Student: Which surface of the bacterial damage-inducible protein DinB does this minibinder cover?

Target sequence: MKEQLPEAWQIHNKMNLLLIDNITDAGMQKTLSARGGRTIYQQLIHIHNVRIQWLEICAKDIFKKYKVLDKEAVVNKKELCNALEGSAKGIEELLSRSWDDAGRVKGFKKGVISFFGYFISHESHHRGNILVTLKQCGEKIPDAVKQGLWEWGK

Starting binder: SLRERLAGMSYAELVAFLDELKAEGTPAARRTMKRIFIVLRRLAAEAEDDDEDADSDVDFATYFVLMSRFGMEGFFDDQ

Backbone model:
Amino acid sequence: MKEQLPEAWQIHNKMNLLLIDNITDAGMQKTLSARGGRTIYQQLIHIHNVRIQWLEICAKDIFKKYKVLDKEAVVNKKELCNALEGSAKGIEELLSRSWDDAGRVKGFKKGVISFFGYFISHESHHRGNILVTLKQCGEKIPDAVKQGLWEWGK
Amino acid sequence: SLRERLAGMSYAELVAFLDELKAEGTPAARRTMKRIFIVLRRLAAEAEDDDEDADSDVDFATYFVLMSRFGMEGFFDDQ
Repeated sequence: MKEQLPEAWQIHNKMNLLLIDNITDAGMQKTLSARGGRTIYQQLIHIHNVRIQWLEICAKDIFKKYKVLDKEAVVNKKELCNALEGSAKGIEELLSRSWDDAGRVKGFKKGVISFFGYFISHESHHRGNILVTLKQCGEKIPDAVKQGLWEWGK
Repeated sequence: SLRERLAGMSYAELVAFLDELKAEGTPAARRTMKRIFIVLRRLAAEAEDDDEDADSDVDFATYFVLMSRFGMEGFFDDQ
């Protein structure tokens, strides 16, 4: 049971990374905003930054190992994926520690399972928005990739 | 306006502003903190509507982080 929560978290993060790896550089700049805000790139930076913001509240020792990304910074997909891998490791450590602490999460009173569900819900919300944005902007991704987002550790 | 000021702040700037009010600790500072969270909730709602005029860093995920950080959970339950 202890290993299942960190494992599910890493599978979830791999699904985010799978999607990013299959979005073109042009696709990463797409948005449904008429004024150019909230690009796919900016949504993914936000996902990473929310992870780091929770680490600062919940576990400052883990937080100090990672950094927020400036939403205006120009980084490539490799740097973004590296940041998401790093912040995912931070959250994985926090989930494991919280499980060992009777499921308690500092700053999140509903406990570690609900905290995990919060991150899945939040990041899946953005992933859905990203997929709709890609579709509406004509940025196709392969059907095999879309299927892979649902295969969870196959 | 307070809304315009808050909408222009990064997460780090919001934390710093709220930390100053918390350290002041007066009834006026606490009233100002409560008003800030009312405005942040409105900014978060605008972010959910994908409003292009709202360029704030605050959405409901970030709003919830700040509520947790400053112990404001249940603030709106005390009608």

Tutor: It lies across helices bearing the target's His46, Val50, Gln53, Trp54, Tyr118 and His122, with loop residues such as Arg38 and Lys71 nearby. All the structures and binding effects we discuss are inferred by computation, not observed.

Student: Taking the best design so far as the reference, how does E48H+D57E bind in comparison?

Tutor: It is predicted to bind about as well, so the starting design stays. In the binder's third helix, Glu48 only grazes target His125, and histidine finds no steady partner. In the binder's loop, Asp57 forms a salt bridge with target Lys71, which the longer glutamate gives up. A new bridge from binder Asp59 to target Arg38 may compensate.

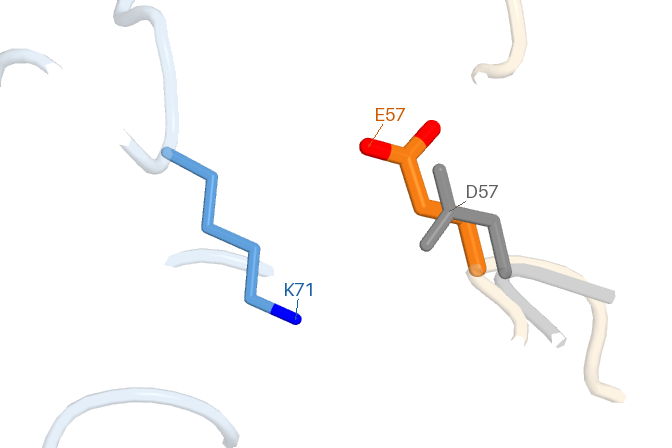
D57E near target Lys71, with the old side chain gray, the new one orange and the target's residues blue. The close-ups each come from a single predicted structure, whose polar contacts are dashed; the description keeps to bonds found in a majority of the models.

Student: Should Y11T+V65L go into affinity maturation?

Tutor: No, it is predicted to undermine binding. Tyr11 in the binder's second helix rests against target Gln53, and Val65 in its fourth against Gln53 and Trp54. Shrinking one and enlarging the other may spoil that fit, but the variant's placement is too uncertain to describe new contacts or blame either substitution.

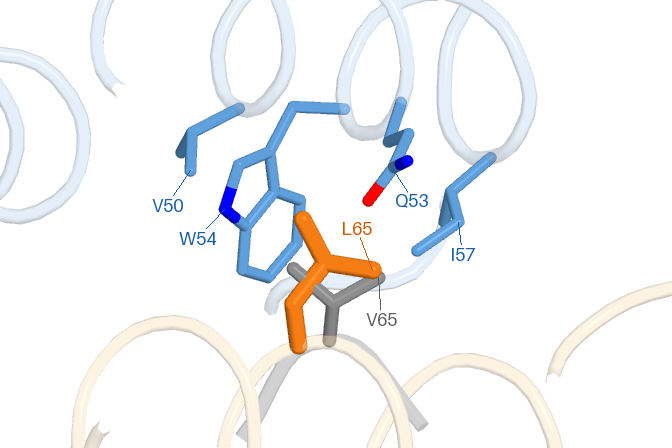
V65L with target Val50, Gln53, Trp54 and Ile57.

Student: Does D51I make the binder stickier?

Tutor: Yes, stickier in the predictions, and it becomes the reference. Asp51 in the binder's loop has no lasting contact. Isoleucine nestles against target Gln43, His125, His126 and Asn129, while its backbone hydrogen-bonds to Arg38. Next door, binder Glu52 gains contacts with target Thr31 and Leu32. A nonpolar side chain is easier to bury than a carboxylate, which probably helps the loop settle here.

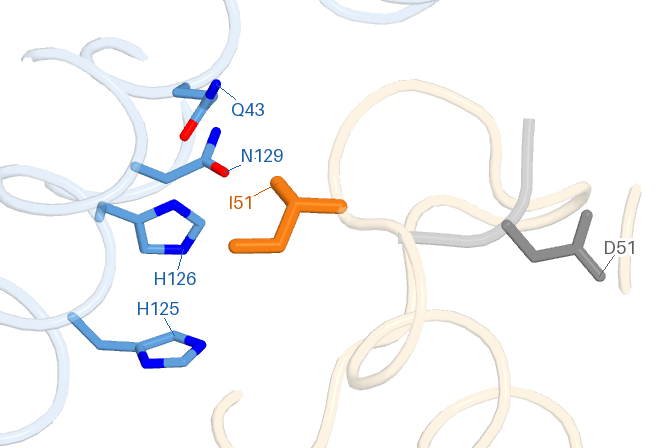
D51I with target Gln43, His125, His126 and Asn129, the old binder laid onto the new pose.

Student: Is the E52P version a better binder than that reference?

Tutor: No, it is predicted to be poorer. Binder Glu52 hydrogen-bonds to target Thr133 and the backbones of Leu32 and Arg38. Proline, with neither a polar side chain nor a backbone NH, merely brushes target Ser33 and Gly37. Binder Ile51 also loses some packing, and Asp53 its salt bridge to target Arg35, suggesting that glutamate supports the surrounding loop.

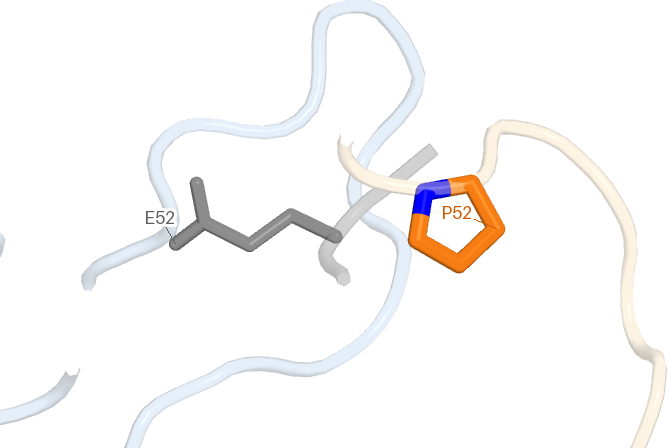
E52P, the old binder laid onto the new pose, with no target residue close enough to be drawn.

Student: Can F64Q out-bind the reference?

Tutor: By prediction it can, so it joins D51I. In the current reference, Phe64 on the binder's fourth helix makes only glancing contact with target Trp54 and Tyr118, whereas glutamine lies against both. Its flexible side chain may fit beside these rings more easily than a rigid phenyl group. Binder Glu52 also trades its hydrogen bond to target Leu32 for packing against Ser33.

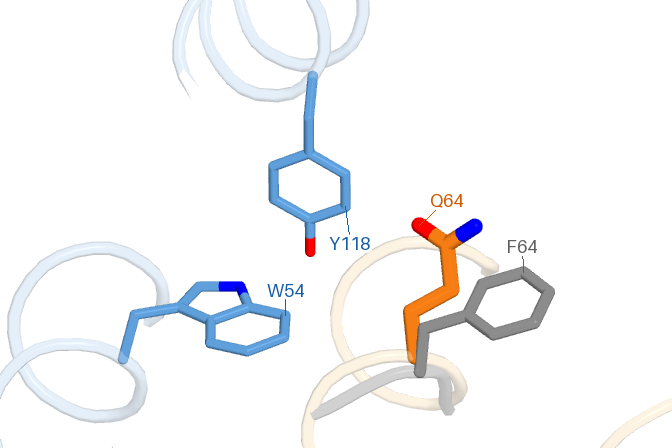
F64Q with target Trp54 and Tyr118.

Student: Describe how Y11L+E48Q binds compared with the reference.

Tutor: Its predicted binding is far weaker. Binder Leu11 keeps tyrosine's contact with target Gln53 and adds Asn49 and Val50, while Gln48 loses the faint touch on target His125. Meanwhile, binder Ile51 loses its hold on target Arg38 and Gln43. A disturbed loop may outweigh the extra packing, though neither substitution can be singled out.

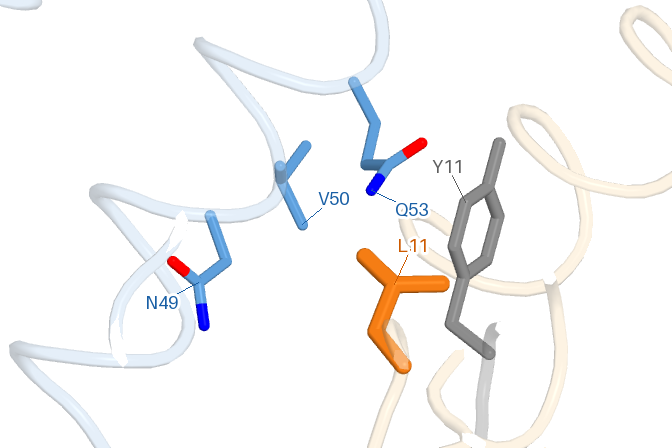
Y11L with target Asn49, Val50 and Gln53.

Student: Should E52N go into affinity maturation?

Tutor: No, it seems to weaken computed binding. Asparagine in the binder's loop contacts target Leu32 and Ser33 but lacks glutamate's hydrogen bonds to Thr133 and the Arg38 backbone. Binder Ala54 lets go of Arg38 too. Since asparagine and proline both fare worse, glutamate's reach or charge probably matters beyond simply having a backbone NH.

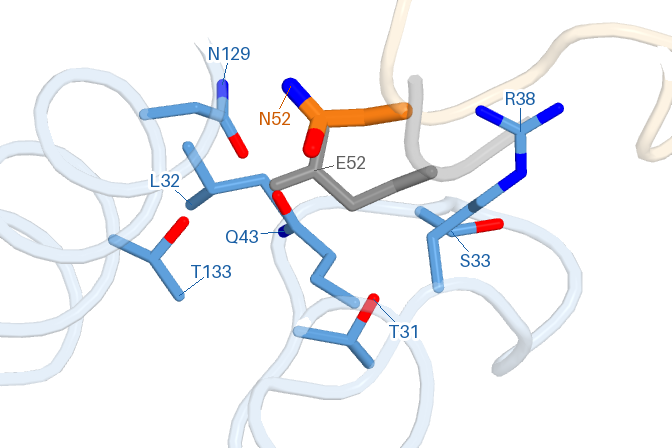
E52N with target Thr31, Leu32, Ser33, Arg38, Gln43, Asn129 and Thr133.

Student: Does A47Y+E48D make it stickier?

Tutor: Yes, it is modelled as stickier, and both substitutions enter the reference. Ala47 in the binder's third helix has no stable contact, but tyrosine reaches target Arg38 and His126, and aromatic rings pair well with such flat side chains. Binder Asp48 skims target His125 as glutamate does, and Glu52 loses target Thr31 and Thr133. Tyrosine is the likelier contributor, but no variant separates the pair.

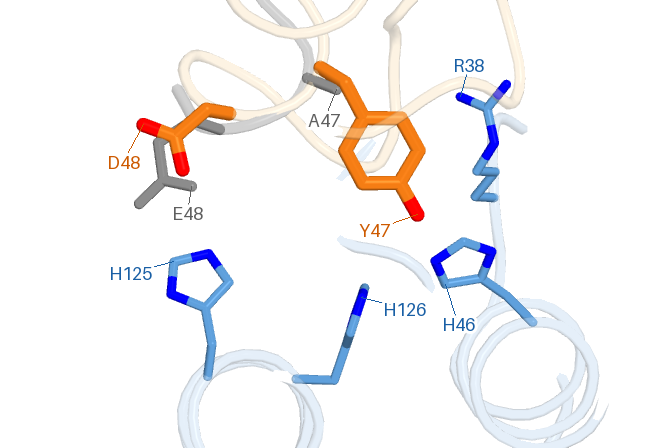
A47Y+E48D with target Arg38, His46, His125 and His126.

Student: Is E52N+T62D a better binder than this reference?

Tutor: No, a much poorer one by prediction. Binder Asn52 stays against target Leu32 and Ser33 but lacks the hydrogen bonds Glu52 now makes to Arg38 and Asn129. In the binder's fourth helix, Asp62, like threonine, hardly meets target His46, Val50 and Gln53. Binder Tyr47 and Ile51 both lose packing, so the disturbance seems to spread.

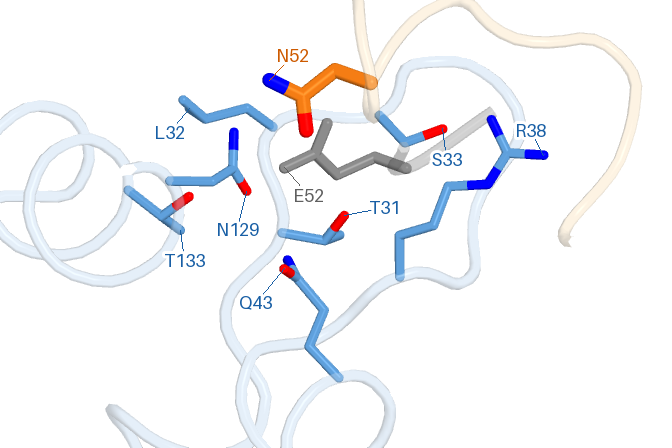
E52N with target Thr31, Leu32, Ser33, Arg38, Gln43, Asn129 and Thr133.

Student: Can T62D alone out-bind the reference?

Tutor: No, its computed binding falls far short, so this substitution suffices for a large loss. Binder Asp62 replaces threonine's light contacts with a salt bridge to target Arg38, yet binder Ile51 comes away from target Gln43, His126 and Asn129. Ile51 loses packing in both Asp62 variants, with or without that bridge, suggesting that the added charge unsettles the loop's seating.

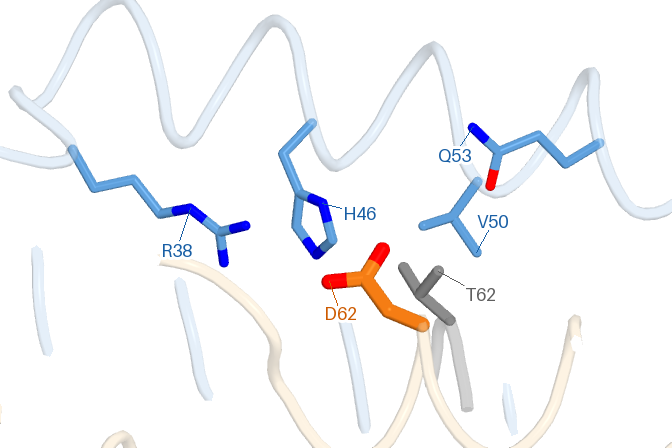
T62D with target Arg38, His46, Val50 and Gln53.

Student: How does K22R+S56G bind relative to the reference?

Tutor: More weakly, the predictions say. Position 22 in the binder's second helix has no steady target contact as lysine or arginine. In the loop, Ser56's backbone hydrogen-bonds to target Arg38, and glycine's does not. Binder Glu52 gains contacts, including a salt bridge to Arg38, but Tyr47 and Ile51 lose some. Glycine may loosen the loop, although its effect is not isolated.

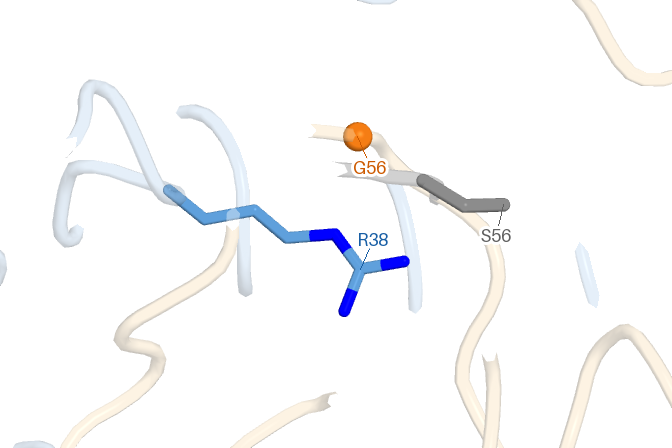
S56G with target Arg38.

Student: Should Y11W+D59S go into affinity maturation?

Tutor: No, it is expected to reduce binding. Binder Trp11 leans on target Gln53 just as tyrosine does. Asp59 in the binder's loop hydrogen-bonds to target His46 and His122 and packs against His46, while serine keeps only the His46 hydrogen bond. A carboxylate may span the histidines better than a short hydroxyl, though tryptophan could share the blame.

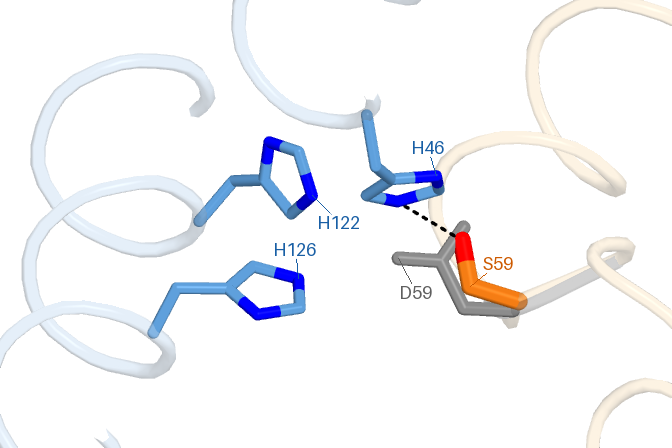
D59S with target His46, His122 and His126.

Student: Does A54D make the binder stickier?

Tutor: No, it is predicted to be about equally sticky, so Ala54 stays. This binder loop residue loses its backbone hydrogen bond to target Arg38, and aspartate only brushes Arg35 and Arg38. Binder Ile51 exchanges several contacts for one with target Leu32, while binder Tyr47 and Glu52 gain backbone hydrogen bonds. These may balance out, so lost Ile51 contacts alone do not settle an outcome.

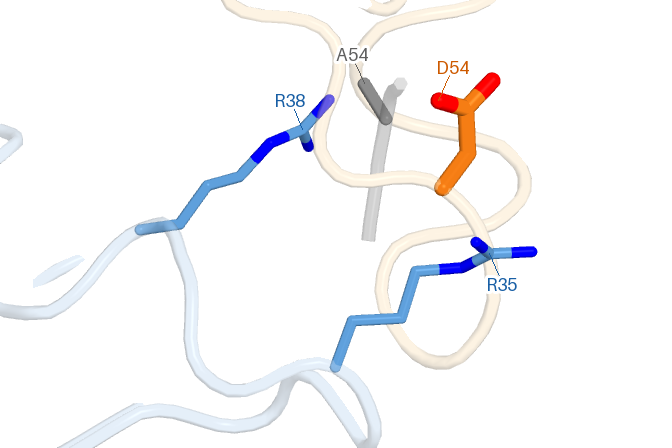
A54D with target Arg35 and Arg38.

Student: Is the A61D version a better binder?

Tutor: No, it is computed to be far poorer. Ala61 on the binder's fourth helix sits against target Val50 and His122, with a backbone hydrogen bond to Tyr118. Aspartate keeps that packing and hydrogen-bonds to target Tyr118, His122 and His126. Those contacts do not explain the loss; possibly, stripping water from a charge beside valine costs more than the bonds repay.

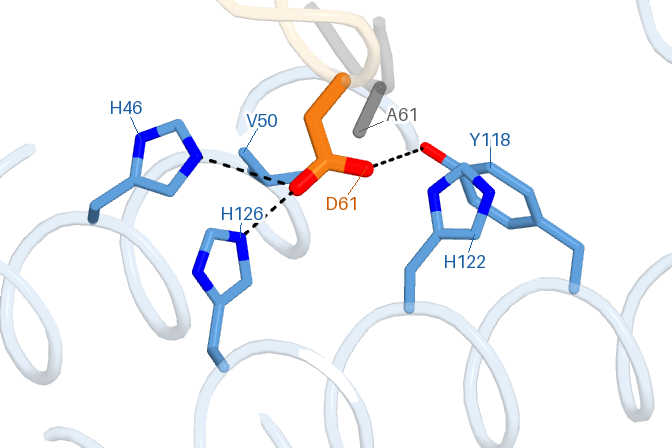
A61D with target His46, Val50, Tyr118, His122 and His126.

Student: Can Y11W+D59P out-bind the reference?

Tutor: No, it falls well short in the predictions, and no reliable bound arrangement emerges to show what replaces binder Tyr11's contact with target Gln53 or Asp59's with the histidines. Y11W+D59S carries the same tryptophan and loses less, which points to proline for the additional damage. It cannot supply serine's remaining hydrogen bond and may distort the loop.

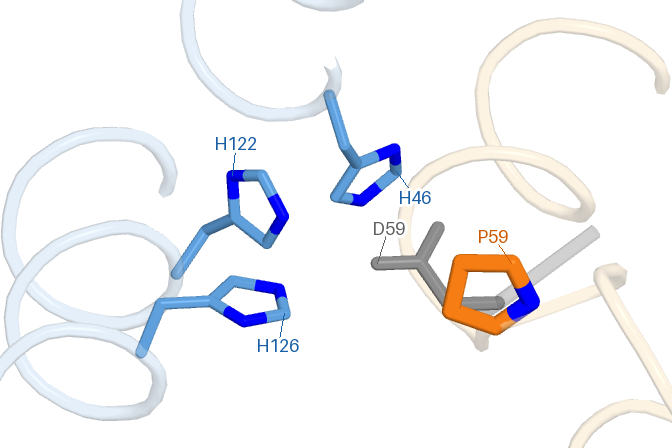
D59P with target His46, His122 and His126.

Student: Describe how S56F binds compared with the reference.

Tutor: It is predicted to bind much more weakly. Phenylalanine in the binder's loop finds no lasting partner, Ser56's backbone hydrogen bond to target Arg38 disappears, and the binder shifts position. Binder Tyr47 leaves target His126, and Ile51 trades target Arg38 and Gln43 for Leu32. With glycine also losing that backbone bond, serine seems to support a loop shape that neither replacement preserves.

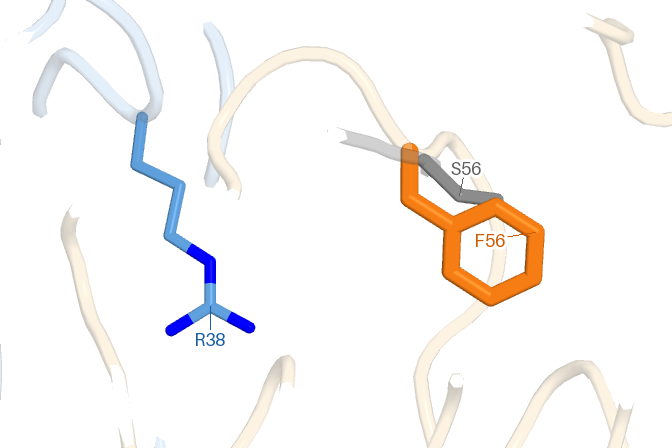
S56F with target Arg38.

Student: Which design is best overall?

Tutor: The one carrying A47Y+E48D+D51I+F64Q. Its predicted binding is far better than the starting design's, and its interface is modelled with confidence.

Final binder: SLRERLAGMSYAELVAFLDELKAEGTPAARRTMKRIFIVLRRLAAEYDDDIEDADSDVDFATYQVLMSRFGMEGFFDDQ

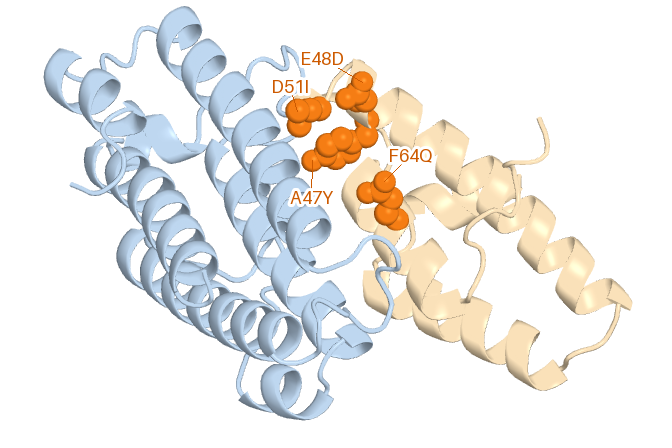
The whole final complex, with the target pale blue, the binder pale orange and side chains that differ from the start as orange spheres.

Student: What does this target want from a binder?

Tutor: The predictions favor a binder loop seated around target Arg38, with nonpolar Ile51 against target Gln43, His126 and Asn129, long, acidic Glu52 beside it, and small, polar Ser56. Binder Asp53 and Asp57 pair with target Arg35 and Lys71, and Asp59 spans target His46 and His122. Aromatic Tyr47, introduced together with Asp48, covers target Arg38 and His126.

On the binder's fourth helix, they favor small Ala61, uncharged Thr62 and flexible Gln64. Binder Val65, Ser68 and Arg69 complete the contact along target Gln53, Trp54, Glu56 and Ile57. Binder Tyr11 is worth keeping, although its replacements all come with other substitutions.

The predictions argue against aspartate at binder positions 61 and 62, proline at 52 or 59, asparagine at 52 and phenylalanine at 56. Above all, they discourage adding a charge for a local hydrogen bond or salt bridge without checking how the rest of the interface fits.